The target was an RCK N-terminal domain-containing protein from the Terrabacteria group, or possibly one domain of it. The site was a mostly helical surface, with a hydrophobic patch bordered by polar and charged side chains.

This was the target sequence: MYVIVVGGGTADAIIAVTADDEDNLIALQMAKRHFRVKKTIARVNNPTNVEIFKMLGVDEAVSATDVLLGALEPPLTA

The binder, a nanobody, began as: QVQLQESGGGLVQAGGSLRLSCAAAGRTIRDYHVGWFRQAPGKEREFVGTMEAGDDETYYADSVKGRFIISRDNAKNTVYLQMNSLKPEDTAVYYCAALDWGYFLRGAKLYWGQGTQVTVSS

Here is the predicted structure of the unmutated complex.
Amino acid sequence: MYVIVVGGGTADAIIAVTADDEDNLIALQMAKRHFRVKKTIARVNNPTNVEIFKMLGVDEAVSATDVLLGALEPPLTA
Amino acid sequence: QVQLQESGGGLVQAGGSLRLSCAAAGRTIRDYHVGWFRQAPGKEREFVGTMEAGDDETYYADSVKGRFIISRDNAKNTVYLQMNSLKPEDTAVYYCAALDWGYFLRGAKLYWGQGTQVTVSS
């Protein structure tokens, strides 16, 4: 299970990439409250959770299942 | 439980403005996180913006930030999307969504409206 923090004392980004969607969401919600991060990025294992993550303020929610099914590179946004 | 109906879509020239409404029935809209999504033909539905329950904090996709404003009128049980400085790229069916969020994904429910068409001509 991995959460990656990028940046100095005020993090530029936090990326949550565990196999558990609940853990990823909790980590990013806590990061928003405590780290004042500029960008939150989540792996979403169940694609039906993508919209929920977005409504809860996750900046990038990437469905690993949809990427594999599409055989395409993950979306990259600034 | 909550039933949502969008209205206010139409044809507008680039640079123009339009206000969409999302009227709720069955439940008080104030208790939900309420957001807007849009879907252009042949594209995936994309996030536009959301207003949190409770403290009314708003978040927007980068593509609309500074141009779109979400607001709520509790007396009318309605959430609005004010769209300014419209571009042809904003052409889509716009959906409102209400999230019943209890801090756990297992119990979360997302309710959708039927959609309203916005067409921005150049």
């Amino acid at each position: 299970m991995y959460v990656i923090v990028v940046g100095g004392g005020t993090a530029d980004a936090i990326i949550a990439v565990t196999a558990d969607d609940e853990d990823n969401l909790i980590a990013l919600q806590m990061a928003k409250r405590h780290f004042r991060v500029k960008k939150t990025i989540a792996r979403v294992n169940n694609p039906t959770n993508v919209e929920i993550f977005k409504m809860l303020g996750v900046d990038e929610a990437v469905s690993a299942t949809d990427v594999l099914l599409g055989a395409l590179e993950p979306p990259l946004t600034a | 439980q909550v039933q949502l109906q969008e209205s206010g879509g139409g044809l507008v020239q680039a640079g123009g403005s339009l206000r969409l409404s999302c009227a709720a029935a069955g439940r008080t809209i104030r208790d939900y996180h309420v957001g807007w999504f849009r879907q252009a033909p042949g594209k995936e539905r994309e996030f536009v913006g959301t207003m949190e329950a409770g403290d009314d904090e708003t978040y927007y996709a980068d593509s609309v930030k500074g141009r779109f404003i979400i607001s709520r009128d509790n007396a009318k049980n309605t959430v609005y999307l004010q769209m300014n400085s419209l571009k042809p790229e904003d052409t889509a069916v716009y959906y409102c969504a209400a999230l019943d969020w209890g801090y756990f994904l297992r119990g979360a429910k997302l309710y959708w409206g039927q959609g309203t068409q916005v067409t921005v001509s150049s």

At the outset, the binder's CDR loops and framework covered target Leu25, Ile52, Met55 and Leu56, while its Arg45 formed a salt bridge with target Glu51. I'll number residues sequentially along each chain, without an antibody scheme. All structures and binding effects here were computed, not measured.

## Candidate 1

We began with p.Thr50Ser/p.Trp101Tyr. Binder Thr50, in CDR2, rested on target Met55, and Trp101, in CDR3, on target Leu25 and Leu56. The pair yielded a binder predicted to grip more firmly, and this became the working design.

Ser50 added a hydrogen bond to the backbone of target Met55, while Tyr101 kept the tryptophan's partners. That bond may have helped, but we can't divide the credit.

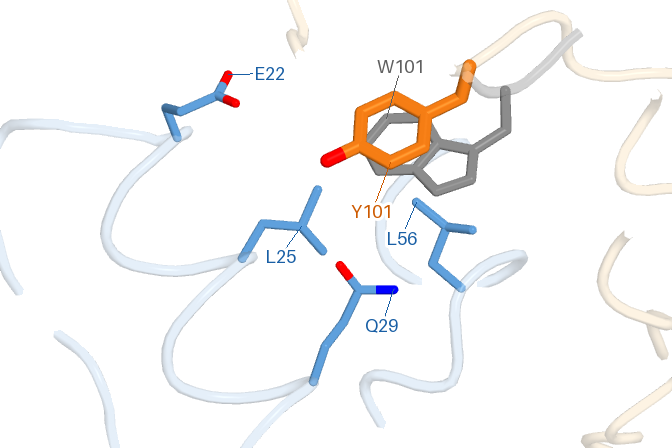
Here is p.Trp101Tyr, with the old side chain in gray, the new in orange, and target Glu22, Leu25, Gln29 and Leu56 in blue. In every panel, a dashed line is a polar contact in that particular model; the text goes by what most predictions agree on, which may be fewer bonds.

## Candidate 2

Next came p.His33Gly/p.Phe104Tyr. In CDR1, His33 lay against target Leu56; in CDR3, Phe104 met target Glu22. With these swaps applied, predicted binding stayed about flat, and neither was kept.

Both new residues only grazed the target. Elsewhere, binder Glu52 gained a hydrogen bond to target Gln29, perhaps offsetting the lost packing.

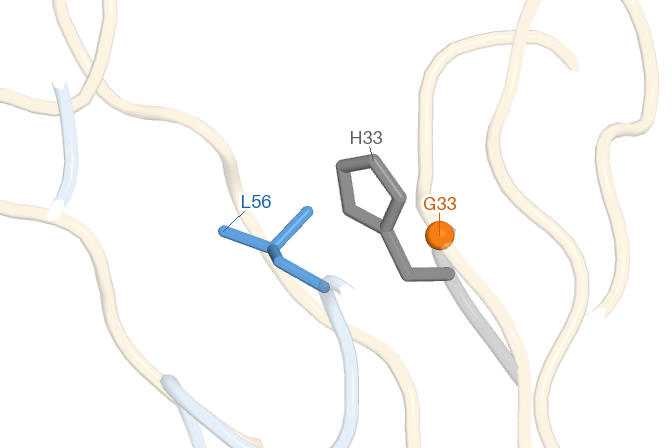
This is p.His33Gly beside target Leu56.

## Candidate 3

The swap p.Tyr59Thr replaced a CDR2 ring lying across target Lys32, Leu56 and Gly57. The outcome was a predicted loss of binding.

Threonine scarcely reached that surface, and binder Asp55 lost its salt bridge to target Arg33. The new side chain was probably too short to stand in for the ring.

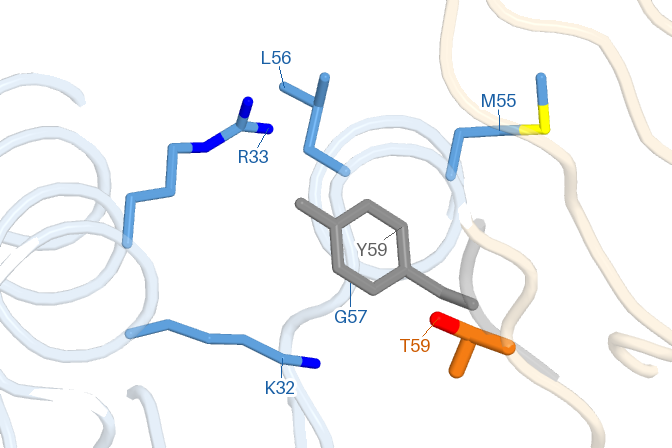
We see p.Tyr59Thr near target Lys32, Leu56 and Gly57.

## Candidate 4

In CDR2, p.Glu52Asp shortened an acid paired with target Arg33. It yielded a binder expected to hold about as firmly as the working design, which stayed unchanged.

Aspartate made the same salt bridge, suggesting that the flexible arginine could accommodate either length.

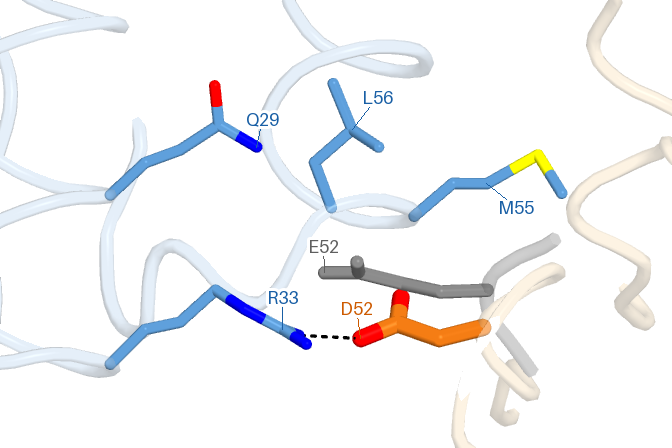
Target Gln29, Arg33, Met55 and Leu56 surround p.Glu52Asp.

## Candidate 5

Then came p.Glu57Asp/p.Ala108Gly. Glu57 of CDR2 leaned on target Arg33, while Ala108 of CDR3 brushed target Ile52. With both applied, computed binding went down.

Asp57 made no lasting contact, Gly108 remained marginal, and binder Tyr101 came off target Leu25 and Leu56. Either the acid's shorter reach or a loop loosened by glycine could have been responsible.

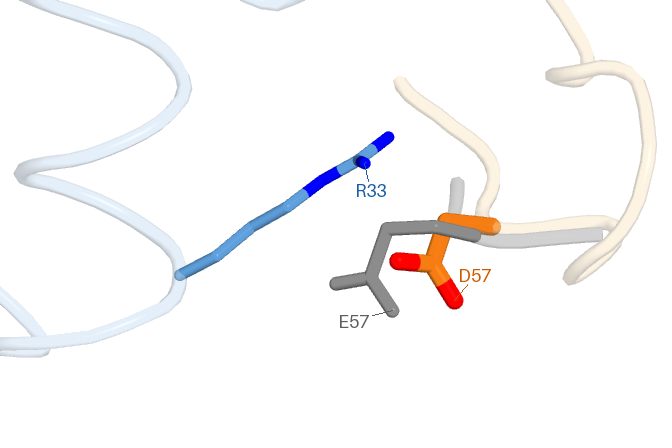
This view shows p.Glu57Asp with target Arg33.

## Candidate 6

In p.Ser50Tyr/p.Phe104Tyr, tyrosines replaced the serine bonded to target Met55 and the phenylalanine against target Glu22. The result was a large predicted loss of binding.

Tyr50 spread over target Met55, Leu56 and Gly57, bonding to the glycine's backbone, but binder Phe47, Asp55 and Tyr59 each lost a contact. Tyr104 hardly touched the target and had appeared in candidate 2 without net harm, so I suspect crowding at position 50.

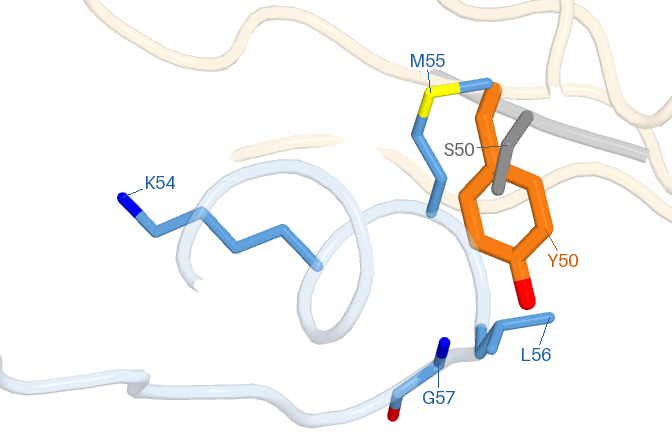
Here p.Ser50Tyr appears with target Lys54, Met55, Leu56 and Gly57.

## Candidate 7

With p.Glu52Tyr, a neutral ring replaced the CDR2 acid that bridged to target Arg33. This yielded a binder predicted to grip more firmly, and it became the working design.

Tyr52 lay against target Arg33 and Leu56, and hydrogen-bonded to target Gln29 and the Leu56 backbone. Meanwhile, binder Glu57 took up a salt bridge with that arginine. The tyrosine apparently added packing and polar bonds while a neighbour preserved the charge pairing.

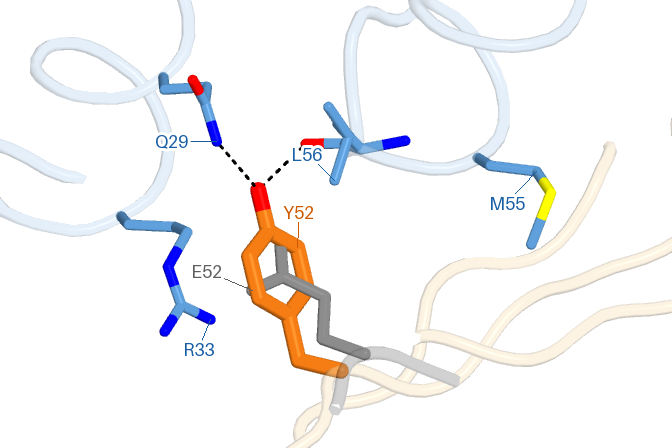
We see p.Glu52Tyr among target Gln29, Arg33, Met55 and Leu56.

## Candidate 8

Two CDR3 leucines changed in p.Leu99Glu/p.Leu105Met. Binder Leu99 covered target Ile52, Met55 and Leu56. Binder Leu105 sat among target Asp21, Glu22, Leu25, Asn49 and Ile52, its backbone bonded to the glutamate. With these swaps, modelled binding fell.

Glu99 made only faint contact, and Met105 lost the backbone bond and both hydrophobic partners. A charge facing a greasy patch was probably costly, though either swap could have contributed.

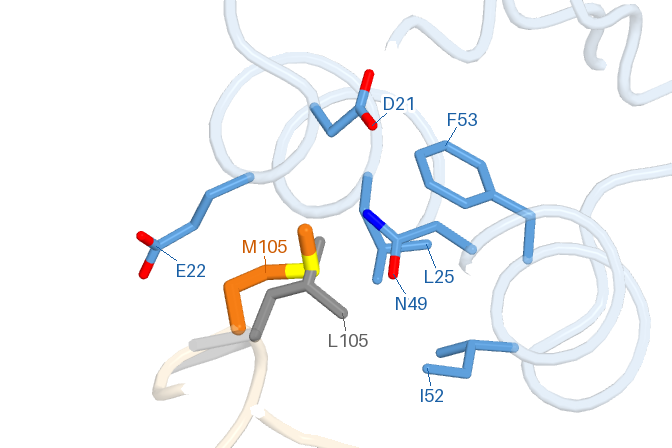
This is p.Leu105Met near target Asp21, Glu22, Leu25, Asn49 and Ile52.

## Candidate 9

The pair p.Tyr52Arg/p.Phe104Ser replaced the tyrosine contacting target Gln29, Arg33 and Leu56, and a phenylalanine that by now only skimmed target Glu22. The outcome was a loss of predicted binding.

Arg52 brought a positive charge close to target Arg33, and binder Glu57 lost its salt bridges to target Arg33 and Arg36. Ser104 stayed peripheral, so repulsion seemed the likelier cause.

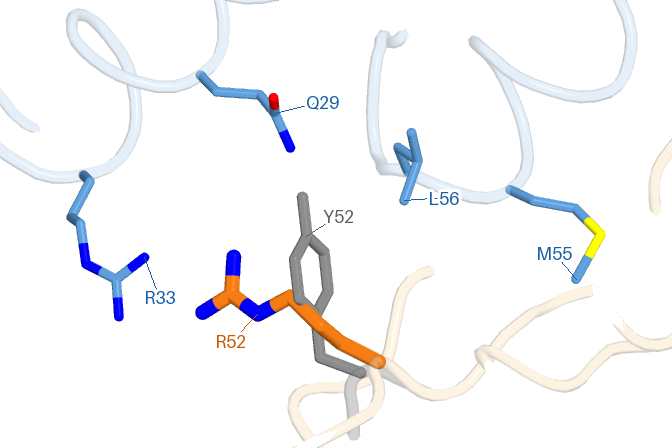
Target Gln29, Arg33, Met55 and Leu56 frame p.Tyr52Arg.

## Candidate 10

In p.Tyr52Leu/p.Tyr101Trp, both outgoing tyrosines touched target Leu56 and hydrogen-bonded to target Gln29. When they were replaced, predicted binding went down.

Leu52 retained only target Leu56, while Trp101 still covered target Leu25 and Leu56. Neither bonded to the glutamine, which suggested that hydrophobic contact alone was an incomplete substitute.

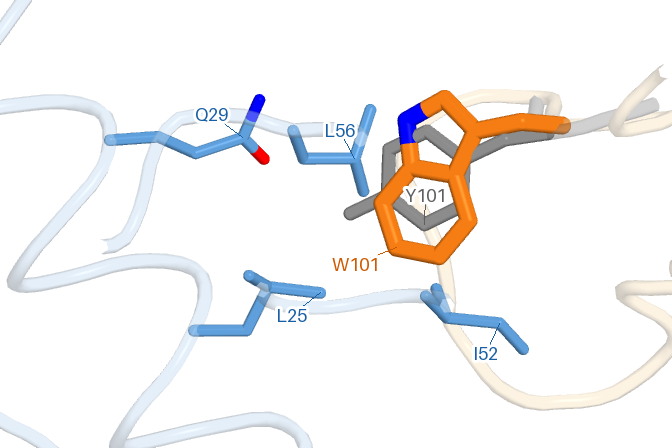
Here is p.Tyr101Trp with target Leu25, Gln29, Ile52 and Leu56.

## Candidate 11

Next, p.His33Ile/p.Tyr52Glu changed the CDR1 histidine on target Leu56 and the tyrosine spanning target Gln29, Arg33 and Leu56. It yielded a binder expected to grip far less firmly than the working design.

Ile33 met target Met55 and Leu56. Glu52 recovered its bridge to target Arg33, but binder Asp55 and Glu57 each lost one. Undoing candidate 7 plausibly explained part of the drop; the isoleucine's share remained unknown.

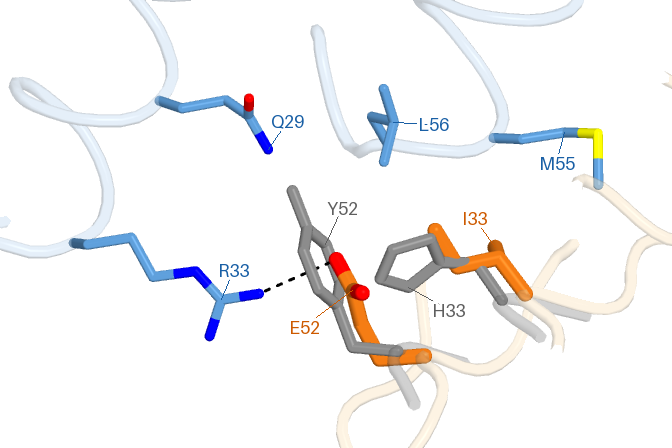
This view shows p.His33Ile/p.Tyr52Glu with target Gln29, Arg33, Met55 and Leu56.

## Candidate 12

The swaps p.Tyr52Lys/p.Tyr101Trp exchanged the two tyrosines bonded to target Gln29. With both applied, predicted binding fell sharply.

Neither new residue could be placed reliably, so the contacts offered no explanation. Repulsion between the lysine and target Arg33 was only a possibility.

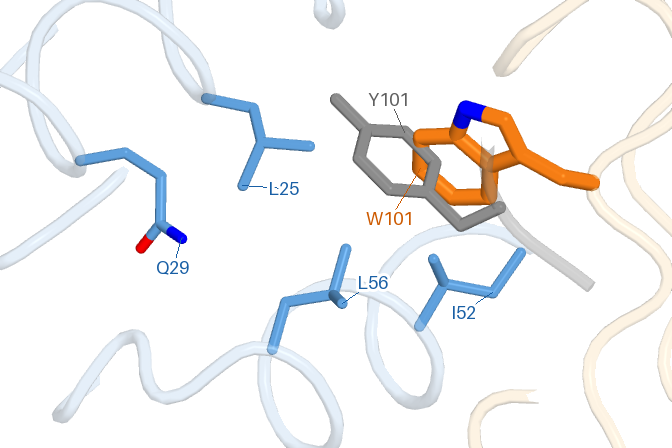
Target Leu25, Gln29, Ile52 and Leu56 are drawn around p.Tyr101Trp.

## Candidate 13

In p.Ser50Ala/p.Tyr52Trp, the old CDR2 residues bonded to the target backbone at Met55 and Leu56, respectively. The outcome was a computed loss of binding.

Ala50 touched target Met55 without a hydrogen bond. Trp52 bonded to that methionine's backbone and covered target Arg33, Leu56 and Gly57, but missed Gln29. Losing either hydroxyl may have mattered.

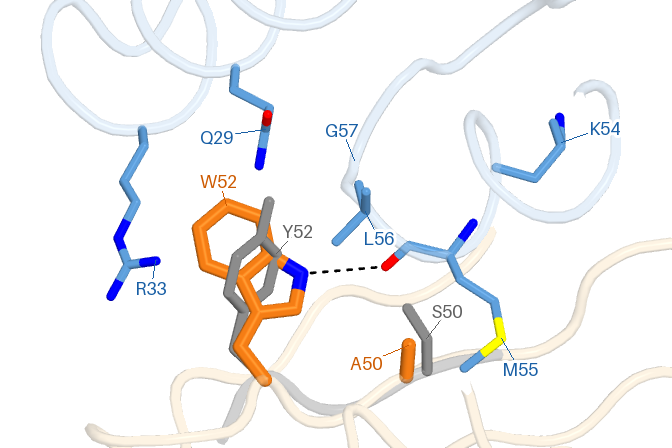
We see p.Ser50Ala/p.Tyr52Trp near target Gln29, Arg33, Met55, Leu56 and Gly57.

## Candidate 14

The swap p.Tyr59Arg replaced the CDR2 ring resting on target Lys32 and Gly57. It yielded a binder predicted to hold less firmly.

Arg59 gained a salt bridge to target Asp59 and a bond to the backbone of target Lys54, but left Lys32. As with threonine, giving up the ring's packing against that lysine may have been the cost.

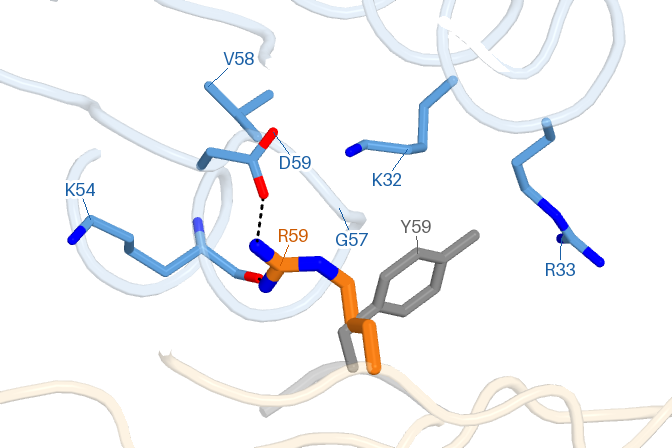
Here p.Tyr59Arg appears with target Lys32, Lys54, Gly57 and Asp59.

## Candidate 15

With p.Leu105Phe, a ring replaced the CDR3 leucine nestled among target Asp21, Glu22, Leu25, Asn49 and Ile52. Once it was applied, modelled binding went down.

Phe105 shifted toward target Ile26, Gln29 and Leu56 and lost the backbone bond to target Glu22. Despite new contacts elsewhere, binder Leu99 and Tyr101 each lost packing. The ring was probably too bulky for the leucine's seat.

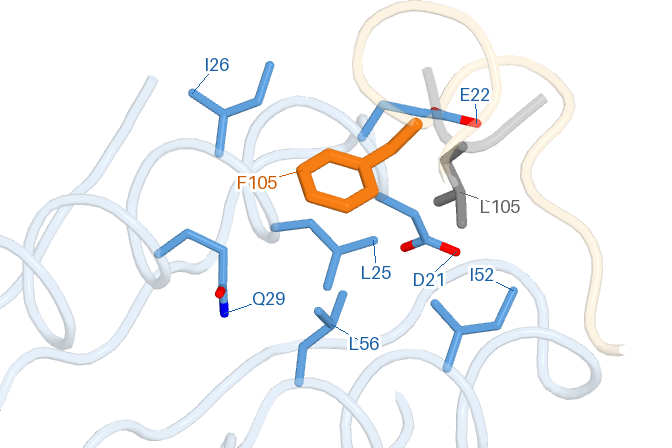
This is p.Leu105Phe among target Glu22, Leu25, Ile26, Gln29 and Leu56.

## Candidate 16

Then p.Leu105Ile put an isomer in place of that same leucine, beside target Glu22 and Leu25. The outcome was no real change in predicted binding, and leucine stayed.

Ile105 kept the backbone bond and most of the packing, trading target Asp21 for Phe53. A branched side chain of similar size apparently sufficed.

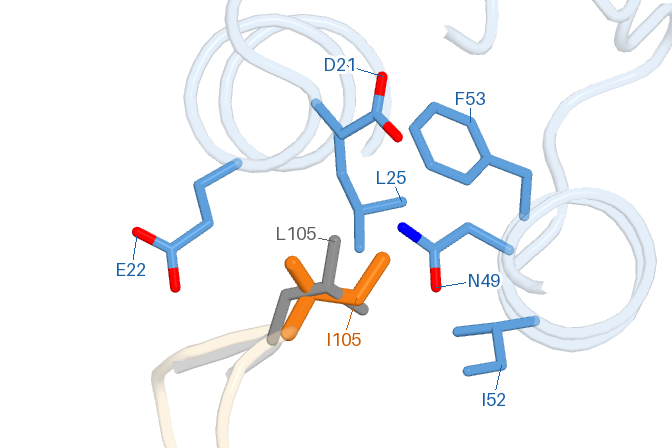
Target Asp21, Glu22, Leu25, Asn49, Ile52 and Phe53 surround p.Leu105Ile.

## Candidate 17

The pair p.Phe104Met/p.Arg106Asn changed two CDR3 residues that just brushed target Glu22. It yielded a binder expected to grip about as firmly, and the working design stood.

Both replacements were equally peripheral, so there was presumably little to gain or lose.

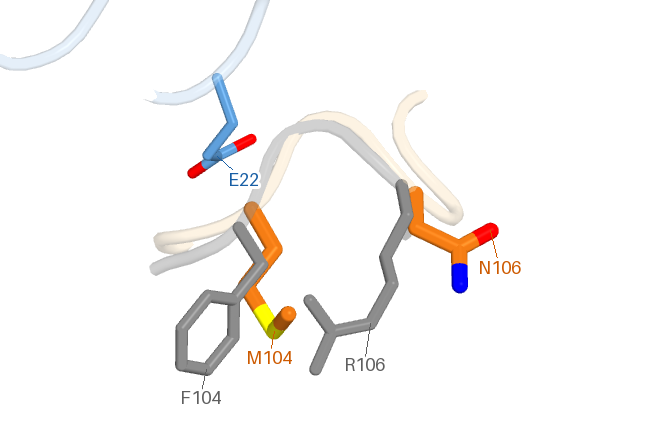
Here is p.Phe104Met/p.Arg106Asn beside target Glu22.

## Candidate 18

In CDR1, p.Val34Ile enlarged a residue that scarcely met target Met55. With it applied, predicted binding stayed essentially flat, and valine was retained.

Isoleucine made the same glancing contact, its extra carbon seemingly adding nothing to the interface.

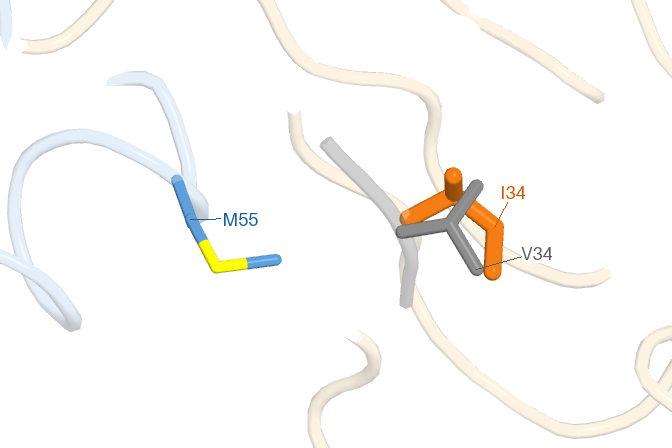
This view shows p.Val34Ile with target Met55.

## What this target wanted

The best design overall was candidate 7, carrying p.Thr50Ser/p.Glu52Tyr/p.Trp101Tyr. It was predicted to bind far better than the starting nanobody, with moderate confidence in the modelled interface.

Its sequence was: QVQLQESGGGLVQAGGSLRLSCAAAGRTIRDYHVGWFRQAPGKEREFVGSMYAGDDETYYADSVKGRFIISRDNAKNTVYLQMNSLKPEDTAVYYCAALDYGYFLRGAKLYWGQGTQVTVSS

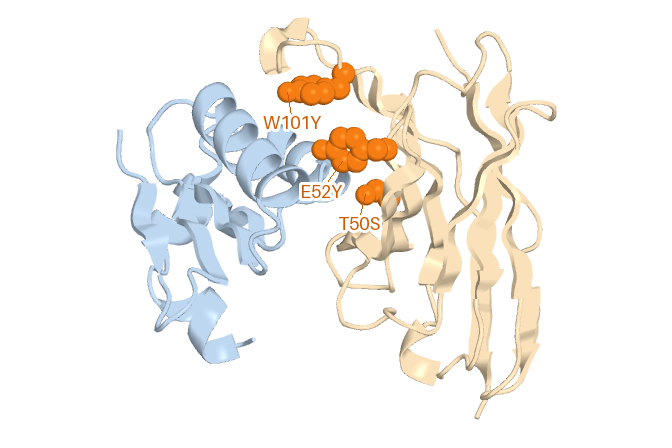
The whole final complex shows the target in pale blue, the binder in pale orange, and side chains changed from the start as orange spheres.

So what did the predictions favor? They favored hydrophobic cover for target Leu25, Ile52, Met55 and Leu56, supplied in CDR3 by Leu99, Tyr101 and leucine or isoleucine at 105. Framework Phe37, Arg45, Phe47 and Trp112 held the stretch from target Glu51 to Met55, though they were never varied.

Around that patch, they favored a small hydroxyl-bearing serine at binder position 50, a tyrosine at 52 that could both pack and hydrogen-bond, and a tyrosine ring at 59. Binder Asp55 and Glu57 supplied the acids for the basic edge formed by target Arg33 and Arg36. Binder positions 34, 104 and 106 looked tolerant.

The predictions argued against phenylalanine at binder position 105 and threonine or arginine at 59. Less directly, since these swaps came in pairs, they also discouraged positive charge at 52, an acid at 99 and bulk at 50. New contacts tended to disappoint when they displaced established ones.